The surface this binder covers is a largely helical face of a bacterial DUF1456 domain-containing protein, with its adjoining loops, where hydrophobic side chains lie among charged ones. The binder is a nanobody. All structures here are computer models, and every effect on binding is predicted from their interfaces rather than measured.

Target sequence: MKTNDILYKTSKALGLSEAEILEAYTLEGYEMDPKHLEALLKKRVDKDFVLCSYEELGMFLDGLVTLKRGPSPKKPGDDEAVELTNNLILKKLRIALELKEPETEIIFGLGDVTLSKQELKSLFRKEGHKNFKTCSDELLIAFLDGLDEFYYTGEEV

Starting nanobody: QVQLVESGGGLVQAGGSLRLSCAVSGRTVSFYNIGWFRQAPGKEREFVATIRYKDGRTLYADSVKGRFTISRDTAKNMVFLQMNSLKIEDTALYYCAVLVPAEDANGRKISFELYWGQGTQVTVSS

Numbering runs sequentially along each chain, not by an antibody scheme. Substituted residues are always the binder's, and the residues they contact are the target's. Each design is built on and compared with the incumbent, the best design so far.

What happens with leucine in place of both Pro101 and Phe112 in CDR3? The proline rests on Phe150 and Tyr151, the phenylalanine on Leu97, Leu99, Glu103 and Phe150.

Result: The design scores below the incumbent. It has no reliable pose, so contacts cannot explain the loss or assign it to either substitution.

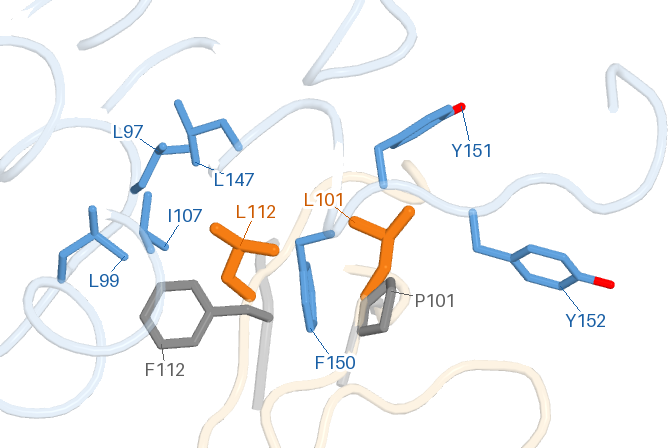
Leucines at 101 and 112 near target Leu97, Phe150 and Tyr151, with old side chains gray, new ones orange and target residues blue. Here and below, any dashes link polar atoms that lie close in one sampled model; some don't hold up in repeat predictions, and the text doesn't count them.

What about isoleucine in place of both Phe31 and Leu114? The first, in CDR1, grazes Tyr152 and Thr153; the second, in CDR3, lies against Glu103.

Result: The ranking is about level, and the incumbent stays. Ile31 makes no lasting contact, Ile114 still meets Glu103, and the binder shifts, with gains and losses that may cancel.

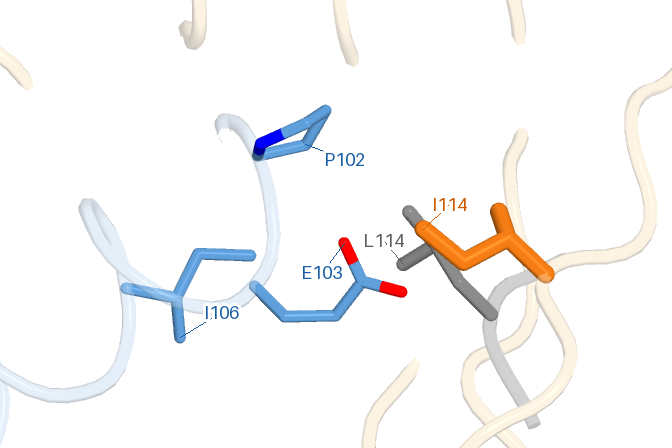
Isoleucine in place of Leu114, near target Pro102, Glu103 and Ile106.

How does tyrosine in place of Ser111 fare, with isoleucine in place of Phe112? The serine hydrogen-bonds to Lys68 and Tyr151, and the phenylalanine fills the hydrophobic patch around Phe150.

Result: This pair ranks worse, again without a dependable pose. Both designs that remove Phe112 lose ground, hinting that its ring matters, though neither isolates it.

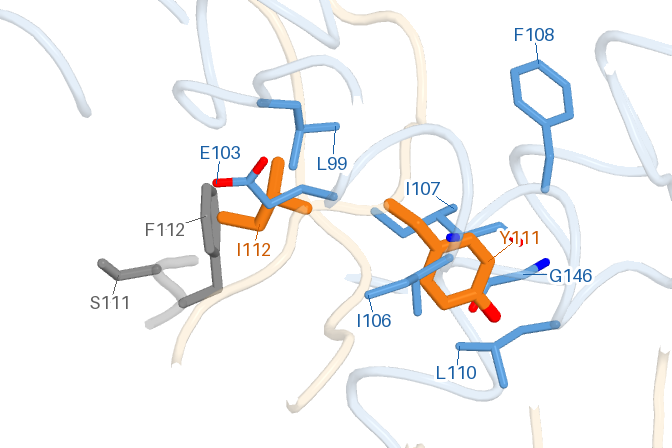
Tyr111 and Ile112 overlaid on the earlier pose, with target Leu99, Ile106 and Ile107.

What does aspartate in place of Leu59 do, where CDR2 touches Gly109?

Result: The prediction is essentially unchanged, so the leucine remains. Asp59 hydrogen-bonds to Thr114, perhaps offsetting the lost packing.

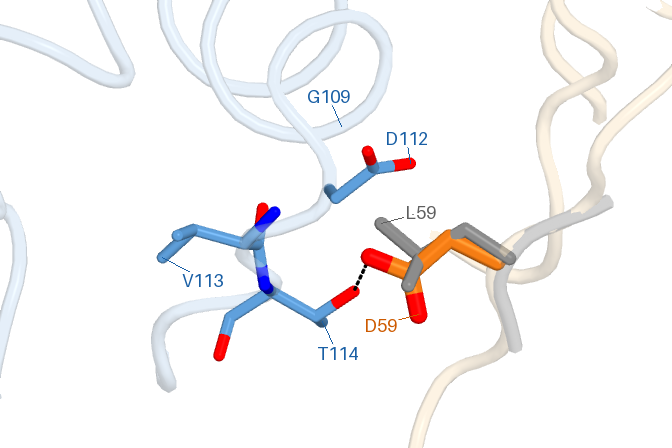
Aspartate in place of Leu59, beside target Gly109 and Thr114.

Suppose CDR2 has lysine in place of Tyr53 and phenylalanine in place of Lys54? The tyrosine lies on Tyr152 and Gly154, the lysine against Glu149.

Result: The modelled interaction gets much stronger, and this becomes the incumbent. Lys53 hydrogen-bonds to the backbone of Glu149, Phe150 and Tyr152, while Phe54 covers Tyr152, Thr153 and Gly154. The pair plausibly puts an amine among carbonyl oxygens while keeping a ring on the neighboring loop.

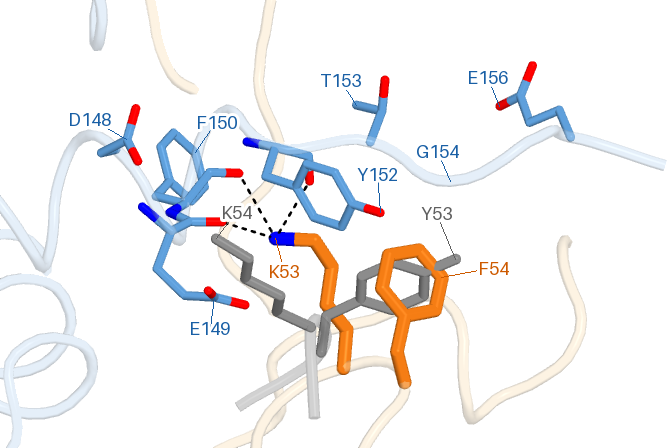
Lys53 and Phe54 with target Glu149, Phe150 and Tyr152 through Gly154.

And tryptophan in place of Lys53, the residue making those backbone bonds?

Result: The design scores far below the incumbent. Trp53 finds no stable partner, and the binder's Arg52 loses packing on Leu110 and Glu149. A bulky ring apparently cannot stand in for the amine.

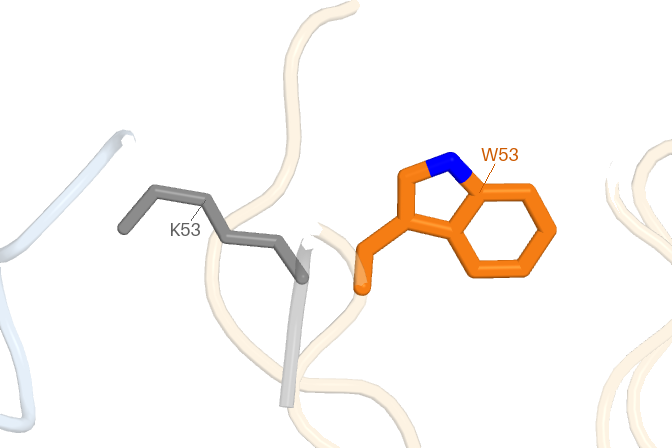
Tryptophan in place of Lys53, with the old binder overlaid on the new pose and no target residue close enough to draw.

What follows from isoleucine in place of Leu99 and arginine in place of Leu114? In CDR3, the former contacts Glu103, Ile106, Ile107 and Phe150, the latter Pro102 and Glu103.

Result: The pair comes out far behind in the prediction. Arg114 gains a salt bridge to Glu103 and a bond to the Glu98 backbone, but leaves Pro102; Ile99 trades Ile107 for Pro102. The new polar contacts may not repay the disturbed packing.

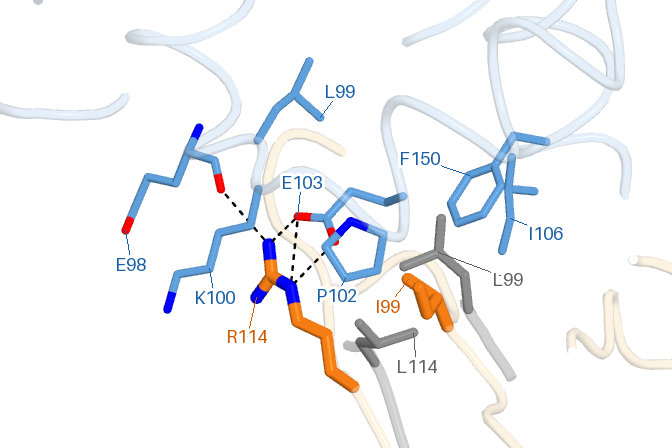
Ile99 and Arg114 near target Glu98, Pro102, Glu103 and Ile106.

What is the effect of alanine in place of Val100, a CDR3 residue that only brushes Phe150?

Result: It is computed to be unfavorable. Ala100 still brushes Phe150, but the binder's Ser111 loses its backbone bond to Tyr151, so valine may help shape the loop.

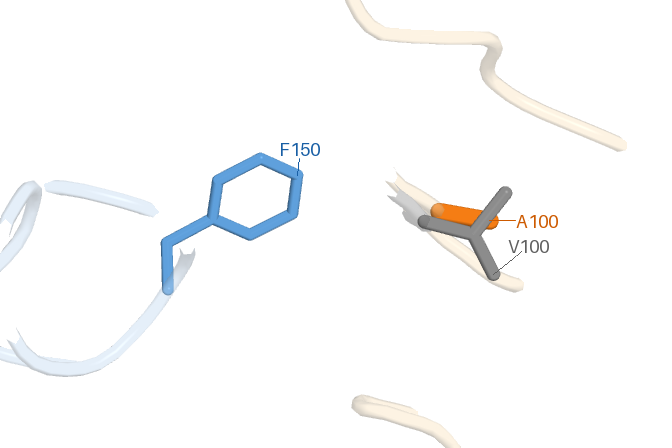
Alanine in place of Val100, beside target Phe150.

What if alanine in place of Val100 comes with aspartate in place of Val29, a CDR1 residue with no regular target contact?

Result: The design ranks far worse. Neither new residue holds on to the target, and the binder's Lys53 loses its bond to the Glu149 backbone. The drop exceeds that for alanine alone, implicating Asp29, though direct contacts do not explain why.

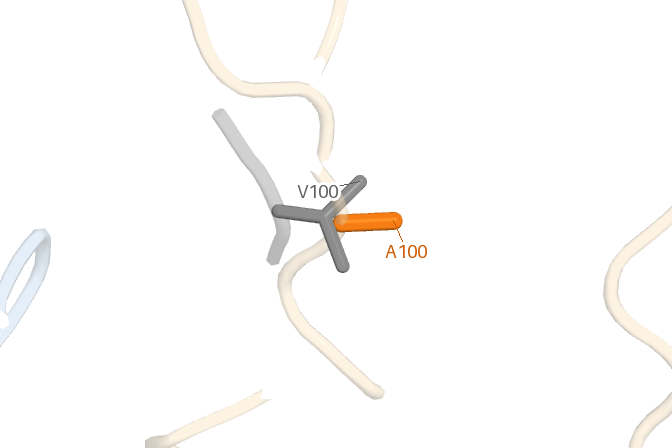
Alanine in place of Val100, with the old binder overlaid on the new pose and no target residue within drawing range.

How about tyrosine in place of Lys53 and valine in place of Pro101? The lysine bonds to the backbone around Phe150, and the proline sits on Phe150 and Tyr151.

Result: The modelled interaction gets much weaker. The binder shifts and neither replacement keeps a contact, so either substitution could be responsible.

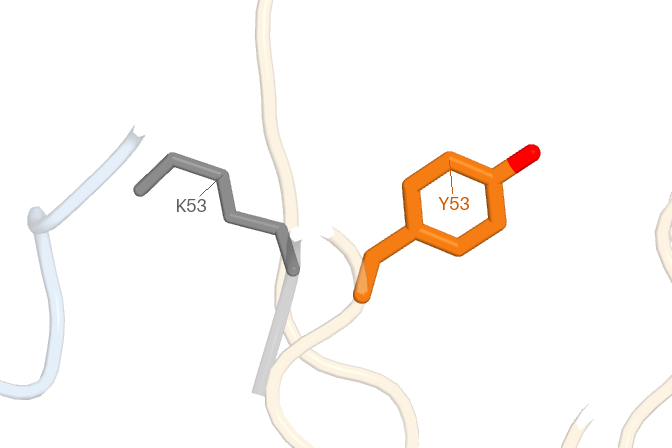
Tyrosine in place of Lys53, with the old binder overlaid on the new pose and no target residue near enough to show.

What comes of isoleucine in place of Leu59, which now lies along Gly109, Asp112, Val113 and Thr114?

Result: The design scores above the incumbent and replaces it. Ile59 touches the same residues, so the contacts leave the gain unexplained; its earlier branching may fit this loop more closely.

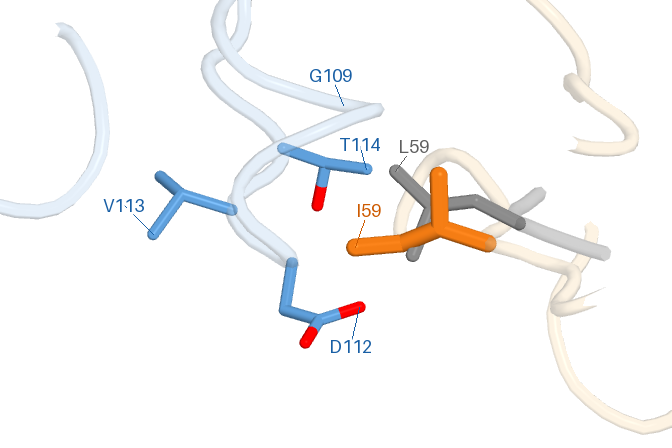
Isoleucine in place of Leu59, against target Gly109, Asp112, Val113 and Thr114.

What happens with phenylalanine in place of Asn33 and arginine in place of Ile110? The CDR1 asparagine touches Leu110, the CDR3 isoleucine Leu14 and Lys68.

Result: This is computed to be strongly unfavorable. Arg110 keeps the old partners and adds hydrogen bonds to Leu14 and Tyr151, but Phe33 moves to Ile106 and the pose shifts. The ring may be too large for its spot.

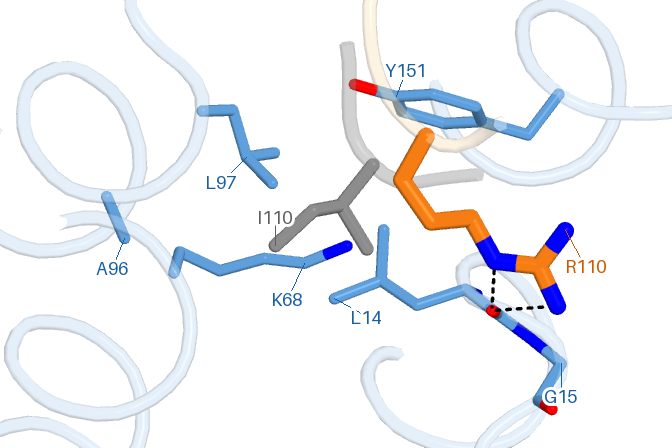
Arginine in place of Ile110, near target Leu14, Lys68 and Tyr151.

What of tyrosine in place of Lys53, leucine in place of Ile59 and threonine in place of Asn106? The lysine bonds to backbone near Phe150, the isoleucine spans Gly109 and Asp112 through Thr114, and the CDR3 asparagine has no fixed partner.

Result: The design falls far behind in the prediction. In a shifted pose, Tyr53 and Thr106 hold no contact, and Leu59 meets Gly109 and Leu110. Losing Lys53 is the likeliest cause, given the tryptophan design.

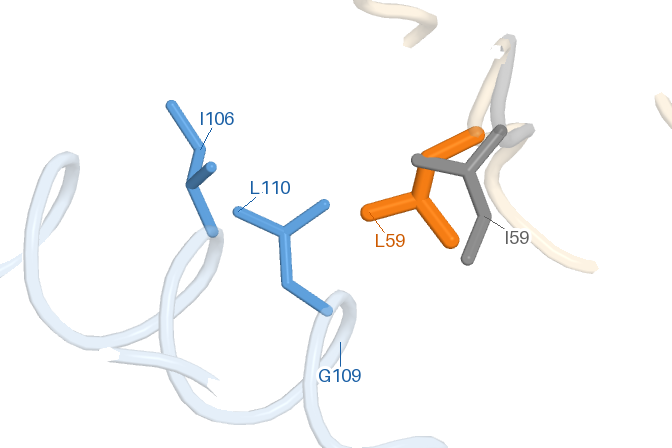
Leucine in place of Ile59 near target Ile106, Gly109 and Leu110, with the old binder overlaid on the new pose.

What does phenylalanine in place of Asn33, the neighbor of target Leu110, do alone?

Result: It scores far below the incumbent. Phe33 again meets Ile106, while the binder's Phe37, Phe47 and Lys53 lose contacts. Crowding seems likely, and this substitution could account for the earlier loss alongside Arg110.

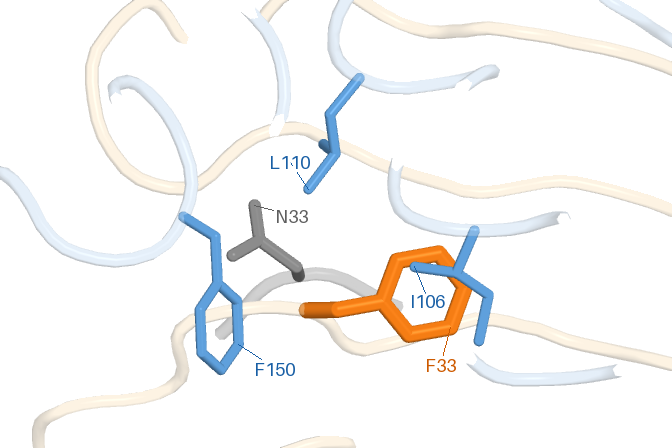
Phenylalanine in place of Asn33, among target Ile106, Leu110 and Phe150.

How does CDR3 fare with threonine in place of Asn106, phenylalanine in place of Lys109 and arginine in place of Ile110? The asparagine has no regular partner, the lysine skims Tyr151, and the isoleucine contacts Leu14 and Lys68.

Result: The design ranks better, and all three substitutions carry forward. Phe109 settles on Leu16, Glu20 and Leu67. Arg110 hydrogen-bonds to Ala13 and Lys68 and lies against Leu14, Gly15 and Tyr151, while Thr106 stays free. Broader coverage probably helps, though no substitution can be credited alone.

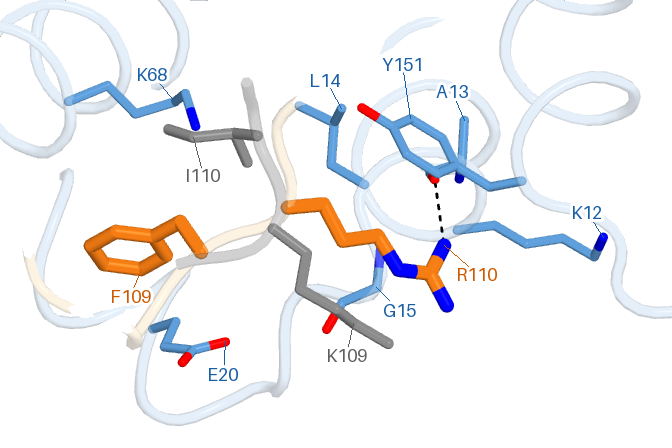
Phe109 and Arg110 near target Ala13, Leu14, Glu20, Lys68 and Tyr151.

And tryptophan in place of Asn33, still next to target Leu110?

Result: The modelled interaction weakens sharply. Trp33 touches Leu110 and Phe150 and bonds to the Phe150 backbone, but the binder's Arg52 loses its hold on Leu110. As with phenylalanine, bulk seems to displace neighboring contacts.

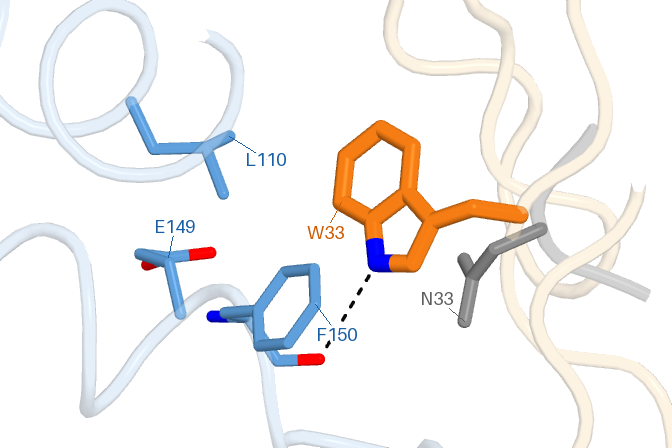
Tryptophan in place of Asn33 beside target Leu110, Glu149 and Phe150, with the old binder overlaid on the new pose.

What about tyrosine in place of both Arg57 and Asp104, plus glutamate in place of Ser111? The CDR2 arginine forms a salt bridge with Asp112, the CDR3 aspartate grazes Lys68, and the serine's backbone bonds to Tyr151.

Result: The design ranks far worse. Tyr57 hydrogen-bonds to Asp112 without pairing charges, Tyr104 has no lasting contact, and Glu111 swaps the Tyr151 bond for a salt bridge to Lys68. These trades may be costly, but their effects cannot be separated.

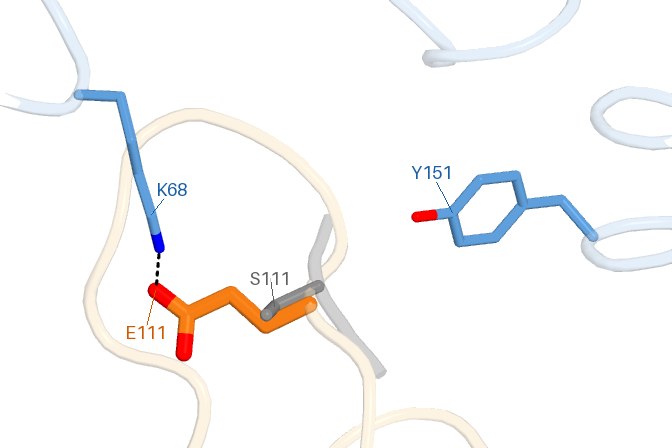
Glutamate in place of Ser111, near target Lys68 and Tyr151.

The best design overall carries Lys53, Phe54, Ile59, Thr106, Phe109 and Arg110. It ranks far better than the start, and its interface is predicted with confidence.

Final sequence: QVQLVESGGGLVQAGGSLRLSCAVSGRTVSFYNIGWFRQAPGKEREFVATIRKFDGRTIYADSVKGRFTISRDTAKNMVFLQMNSLKIEDTALYYCAVLVPAEDATGRFRSFELYWGQGTQVTVSS

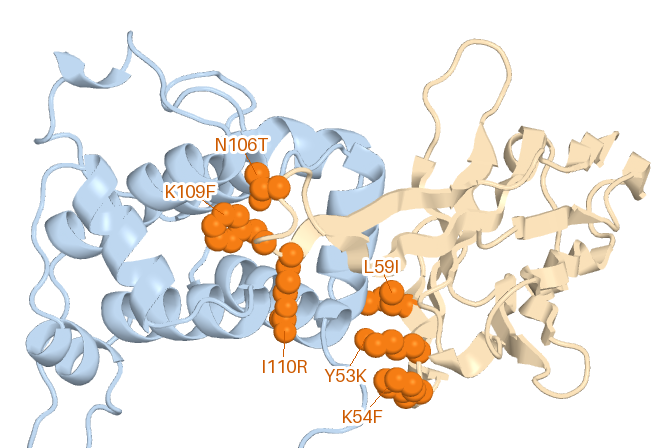
The final complex, with the target pale blue, the binder pale orange and side chains that differ from the start as orange spheres.

For this target, the predictions favor a hydrophobic center, with binder Leu99, Pro101, Phe112 and Leu114 over the patch spanning target Pro102, Ile106 and Phe150, and Val100 retained beside them. In CDR2 they favor lysine at 53 for the backbone around Phe150, a ring at 54, and isoleucine at 59, with Arg52 and Arg57 facing target Glu149 and Asp112. At the CDR3 edge, a ring at 109 and arginine at 110 are favored as part of a set. They disfavor aromatic side chains at 33 and 53, alanine at 100, an added aspartate at 29, and combinations that trade established packing or backbone bonds for a new salt bridge.